Biochemist: The target is UPF0122 protein GX760_00130 from Erysipelothrix sp., possibly just one domain of it: MLQNNTYFNNLLAWYGTLLTDKQAEIMQSYYEDDLSISEIADNNGVSRAAVHDTLKRAQDILEHYENTLKMVSKFEQRQKYYSKLMDLDIIEVSDIVKRLEEIE

The starting antibody Fv is: VH: QVQLLESGGGLVQPGGSLRLSCAASGFTFSRSIMSWVRQAPGKGLEWVSGIDDDGSNTYYADSVKGRFTISRDNSKNTLYLQMNSLRAEDTAVYYCARERGFRRTGSALAYWGQGTLVTVSS VL: QSVLTQPPSASGTPGQRVTISCSGSSSNIGSSHVSWYQQLPGTAPKLLIYKNSIRKSGVPDRFSGSKSGTSASLAISGLQSEDEADYYCSAVDKSSGIHVFGGGTKLTVL

Structural biologist: Every structure and outcome here comes from computation, and none is measured in an assay.

Biochemist: Numbering sequentially along each chain, what does VH R31→K in CDR-H1 do?

Structural biologist: It is predicted to weaken binding. Arginine rests against target A13 and W14 and hydrogen-bonds to the A13 backbone. Lysine keeps the charge without the flat guanidinium group, but this variant cannot be placed reliably, so the cause is uncertain. The starting design remains our reference.

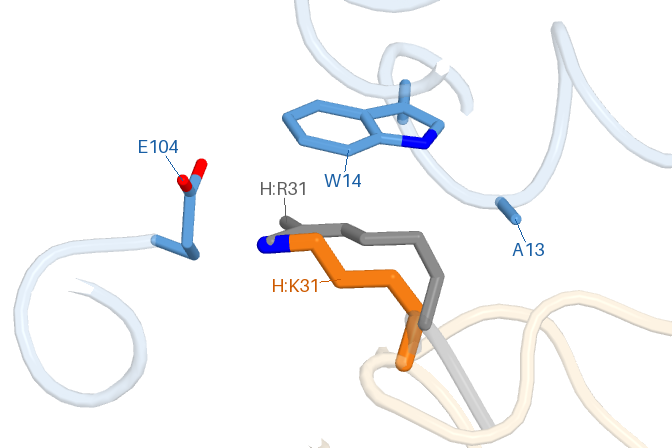
VH R31→K near target A13, W14 and E104, with the old side chain gray, the new one orange and target residues blue. Each close-up shows one of several predicted models, with close polar atoms joined by dashes; the text goes by what most predictions agree on, which may be fewer bonds.

Biochemist: What about VH F102→Y in CDR-H3?

Structural biologist: Predicted binding strengthens, making this the reference. Phenylalanine lies against target L12, G16, T17, A24 and Q28, whereas tyrosine sits on A13. The added hydroxyl may favor a different seat for the ring. VH S75 loses a hydrogen bond to target E101 and VL Y50 its packing on target D33, so the contacts don't readily explain the gain.

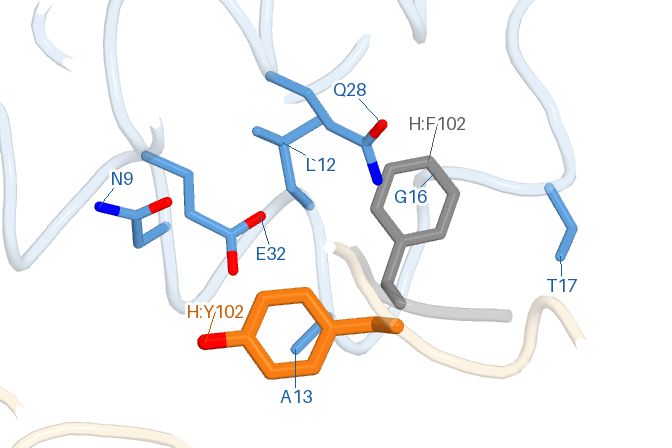
VH F102→Y with target L12, A13, G16, T17 and Q28.

Biochemist: And VL Y50→T, in the framework?

Structural biologist: That is predicted to weaken binding, so tyrosine stays. It hydrogen-bonds to target D33, while threonine finds no lasting partner, probably because its hydroxyl cannot reach as far. VH R103 also leaves target T17.

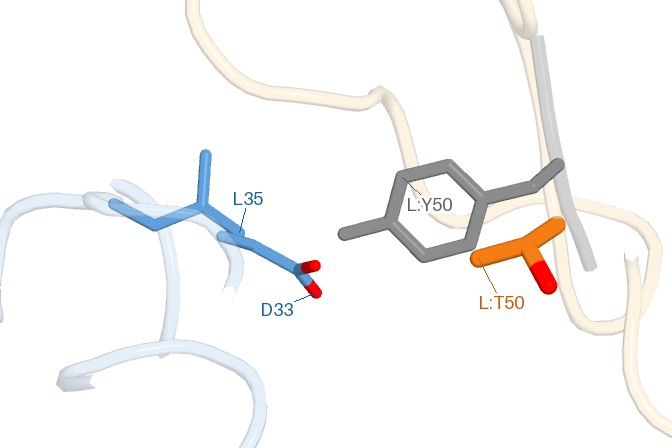
VL Y50→T beside target D33 and L35.

Biochemist: How does VH S30→M in CDR-H1 fare?

Structural biologist: Predicted binding is essentially unchanged, and so is the reference. Serine only grazes target F75, while the longer methionine packs against F75 and E104. VH R103 again loses target T17, which may offset the added contact.

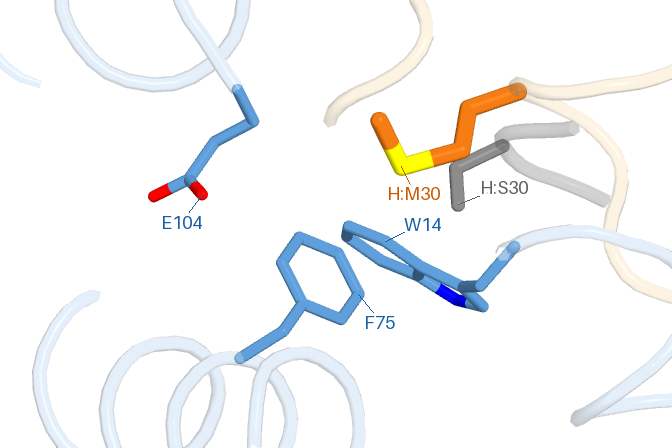
VH S30→M near target W14, F75 and E104.

Biochemist: What happens with VL S57→L in CDR-L2?

Structural biologist: It is predicted to weaken binding sharply and is dropped. Serine sits against target D34, in a loop, and the leucine variant yields no dependable pose. A bulky hydrophobic group may suit that acidic spot poorly.

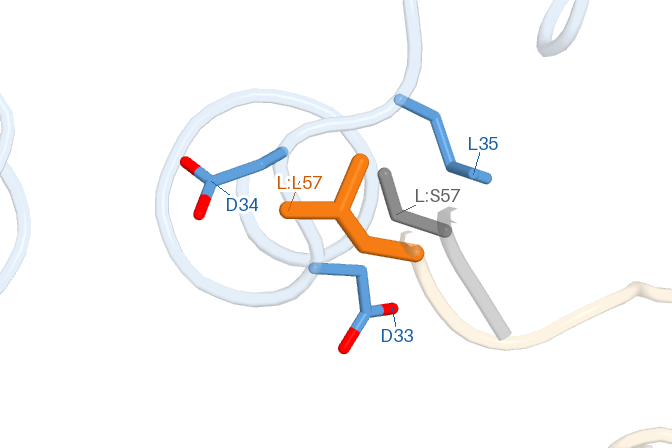
VL S57→L by target D33, D34 and L35.

Biochemist: The next step pairs VH R98→K/Y102→S in CDR-H3.

Structural biologist: Together they are predicted to weaken binding, and neither is kept. Lysine preserves arginine's salt bridge to target E32. Serine gives up the ring's packing on target A13 and merely brushes Q28. Losing the ring is a plausible cause, but the mutations aren't separated.

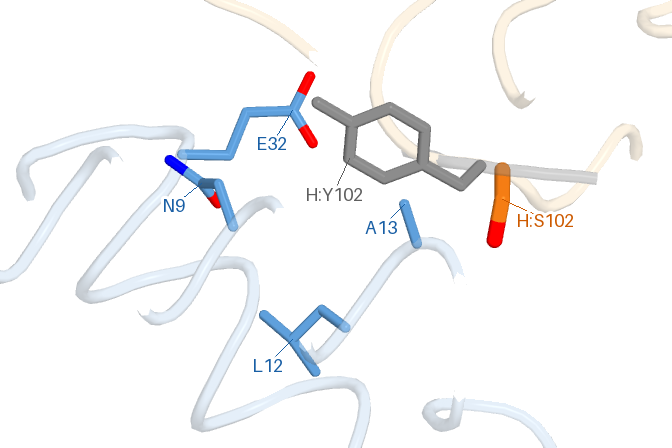
VH Y102→S with target N9, L12, A13 and E32.

Biochemist: And VH T28→I/R103→N, spanning CDR-H1 and CDR-H3?

Structural biologist: Weaker binding is predicted, so the reference holds. Threonine hydrogen-bonds to target N10 and touches A13; isoleucine, having no hydroxyl, only leans on N10. Asparagine trades arginine's packing on target T17 for a hydrogen bond to the A13 backbone, and removes a positive charge near an acidic surface. Either mutation could be responsible.

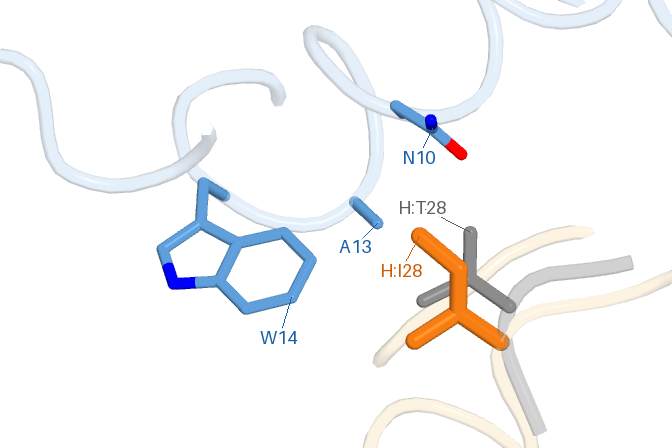
VH T28→I near target N10, A13 and W14.

Biochemist: What does VH S30→I/R31→K give?

Structural biologist: The pair is predicted to strengthen binding and becomes the reference. Isoleucine packs on target W14 and F75, where serine hardly reaches F75. Lysine keeps arginine's contacts with target A13 and W14, and VH R100 gains contact with target Q28.

Biochemist: Yet that lysine fares worse alone.

Structural biologist: Yes, in the starting design. A branched hydrophobic residue against two aromatics plausibly helps here, but isoleucine is never tried alone, and VH Y102 is now present too.

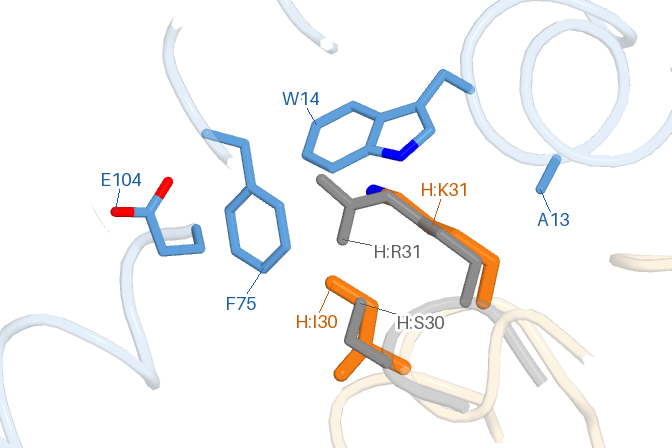
VH S30→I/R31→K with target A13, W14, F75 and E104.

Biochemist: What about VH R100→K/Y102→F in CDR-H3?

Structural biologist: A large weakening of binding is predicted, and both are discarded. R100 forms salt bridges with target E25 and D33 and packs on Q28 and D33, while VH Y102 rests on target A13. The variant has no trustworthy pose. Lysine may span two carboxylates less well than arginine, but the pair also reverses an earlier favorable mutation.

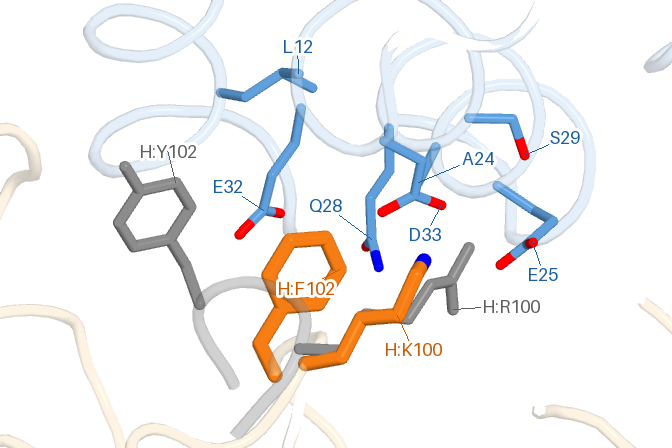
VH R100→K/Y102→F, overlaid on the earlier design's pose, with target L12, E25, Q28, E32 and D33.

Biochemist: And VH Y111→F, also in CDR-H3?

Structural biologist: Predicted binding stays about level, so we retain tyrosine. Its hydrogen bond to the target E32 backbone gives way to phenylalanine packing on E32, while VH K31 gains a hydrogen bond to the target E104 backbone. The hydroxyl seems dispensable here.

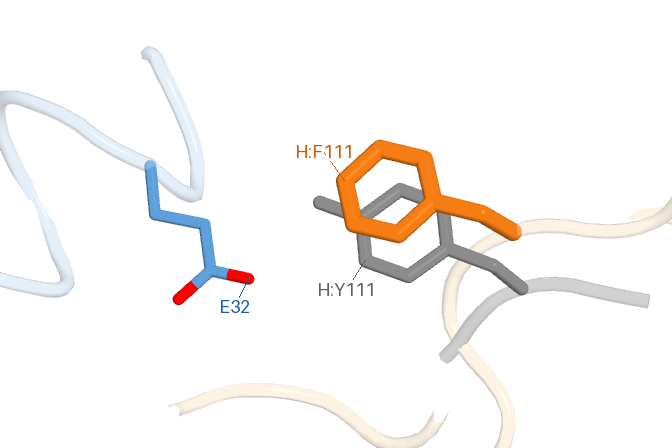
VH Y111→F beside target E32.

Biochemist: How about VH S32→A in CDR-H1?

Structural biologist: This is predicted to strengthen binding and joins the reference. Neither residue makes steady contact with the target, so the effect is presumably indirect, perhaps through loop shape. VH I30 trades target W14 for E104, and the VH Y111 hydrogen bond moves from the backbone of target E32 to its side chain.

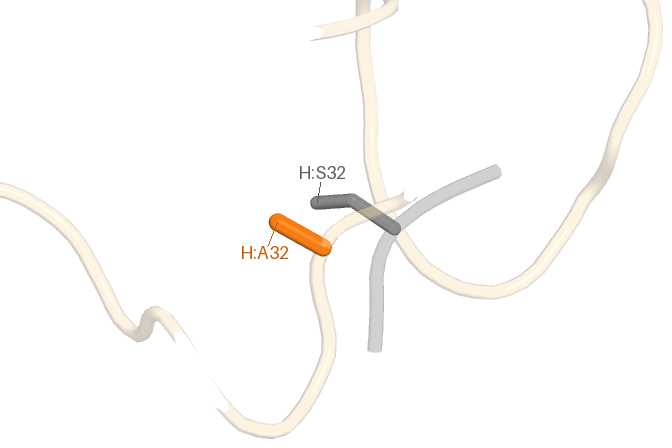
VH S32→A, with no target residue near enough to draw.

Biochemist: What does VH G101→Y do in CDR-H3?

Structural biologist: It is predicted to weaken binding greatly, so glycine stays. Glycine's backbone hydrogen-bonds to target E32. Tyrosine instead hydrogen-bonds to target E25 and packs on E25 and Q28, and the pose shifts. New contacts form elsewhere, but VH I30, R100 and Y111 lose their packing on target E104, D33 and E32, respectively. The loop may have no room for a side chain here.

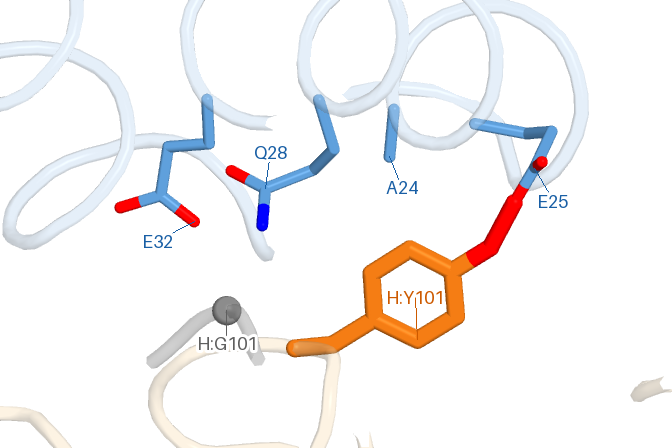
VH G101→Y among target A24, E25, Q28 and E32.

Biochemist: And VH G101→A/Y102→F?

Structural biologist: Again, predicted binding weakens steeply, and the reference stands. Alanine loses the backbone bond to target E32 and scarcely touches Q28, while phenylalanine keeps tyrosine's place on A13. VH R100 stops packing on target D33, and VH K76 nears the like-charged target K98. This fits a need for glycine's small size or flexibility, though the phenylalanine may contribute.

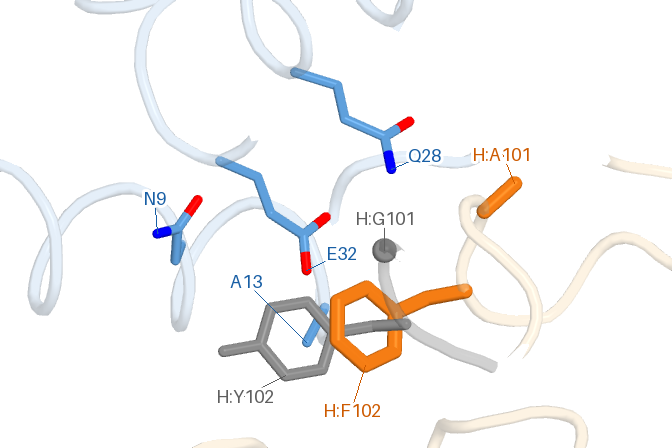
VH G101→A/Y102→F with target N9, A13, Q28 and E32.

Biochemist: What comes of VL Y50→K?

Structural biologist: Binding is predicted to weaken markedly, so it isn't adopted. Lysine replaces the hydrogen bond to target D33 with a salt bridge. VH R100 gains hydrogen bonds to target Q28 and S29 but loses its packing on D33, and VH R103 and Y111 lose hydrogen bonds to target W14 and E32. Given the threonine result, the site seems to favor tyrosine's shape and reach over a hydroxyl or charge alone.

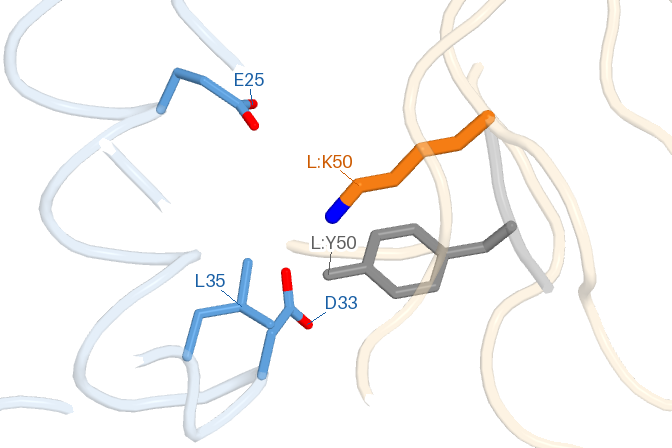
VL Y50→K near target E25, D33 and L35.

Biochemist: And VH T105→P in CDR-H3?

Structural biologist: Stronger binding is predicted, and it becomes the reference. Neither residue contacts the target steadily; proline may restrict the loop to a useful shape. VH I30 regains target W14, VH S75 swaps a backbone hydrogen bond to target E101 for packing, and VH D73 no longer sits close to that like charge, which may relieve repulsion.

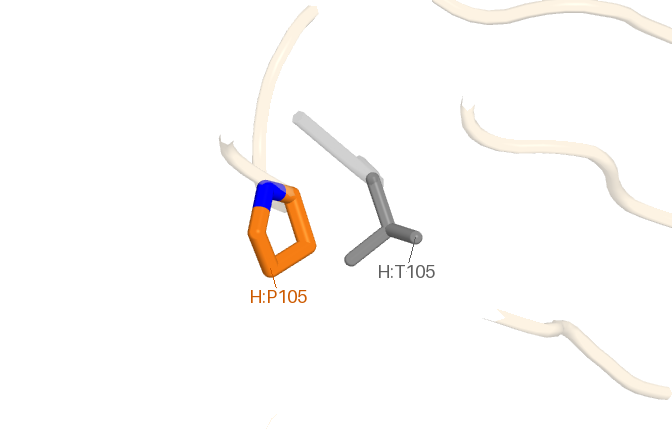
VH T105→P, with no target residue within drawing range.

Biochemist: Which design is best overall?

Structural biologist: That one, carrying VH S30→I/R31→K/S32→A/F102→Y/T105→P with VL unchanged. Its interface is modelled confidently, and it is predicted to bind far more strongly than the start: VH: QVQLLESGGGLVQPGGSLRLSCAASGFTFIKAIMSWVRQAPGKGLEWVSGIDDDGSNTYYADSVKGRFTISRDNSKNTLYLQMNSLRAEDTAVYYCARERGYRRPGSALAYWGQGTLVTVSS VL: QSVLTQPPSASGTPGQRVTISCSGSSSNIGSSHVSWYQQLPGTAPKLLIYKNSIRKSGVPDRFSGSKSGTSASLAISGLQSEDEADYYCSAVDKSSGIHVFGGGTKLTVL

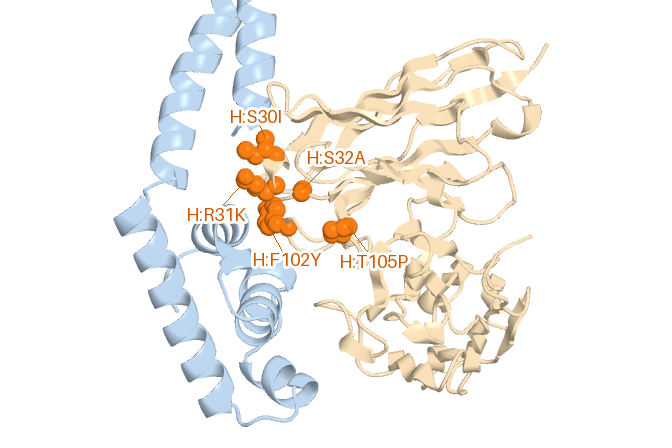
The final complex, with the target pale blue, the binder pale orange and side chains that differ from the start as orange spheres.

Biochemist: So what does this target want from a binder?

Structural biologist: The predictions favor positive side chains facing its acidic helical residues: VH R98 at target E32, VH R100 at target E25 and D33, VH R104 at target D21, and VL K51 at target E25. Around these, they favor glycine at VH 101, tyrosine at VL 50 for target D33, and a small serine at VL 57 by target D34. VH 111 accepts tyrosine or phenylalanine.

At target A13, W14 and F75, they favor packing from VH Y102 and the VH I30/K31 pair. VH T28 and R103 add hydrogen bonds to target N10 and the A13 and W14 backbone, and are best not replaced together. Away from direct contact, VH A32 and P105 help, possibly by shaping the loops.

The predictions argue against a side chain at VH 101, leucine at VL 57, and threonine or lysine at VL 50. They also warn against assuming that lysine can always stand in for arginine, or that an extra salt bridge makes a better interface.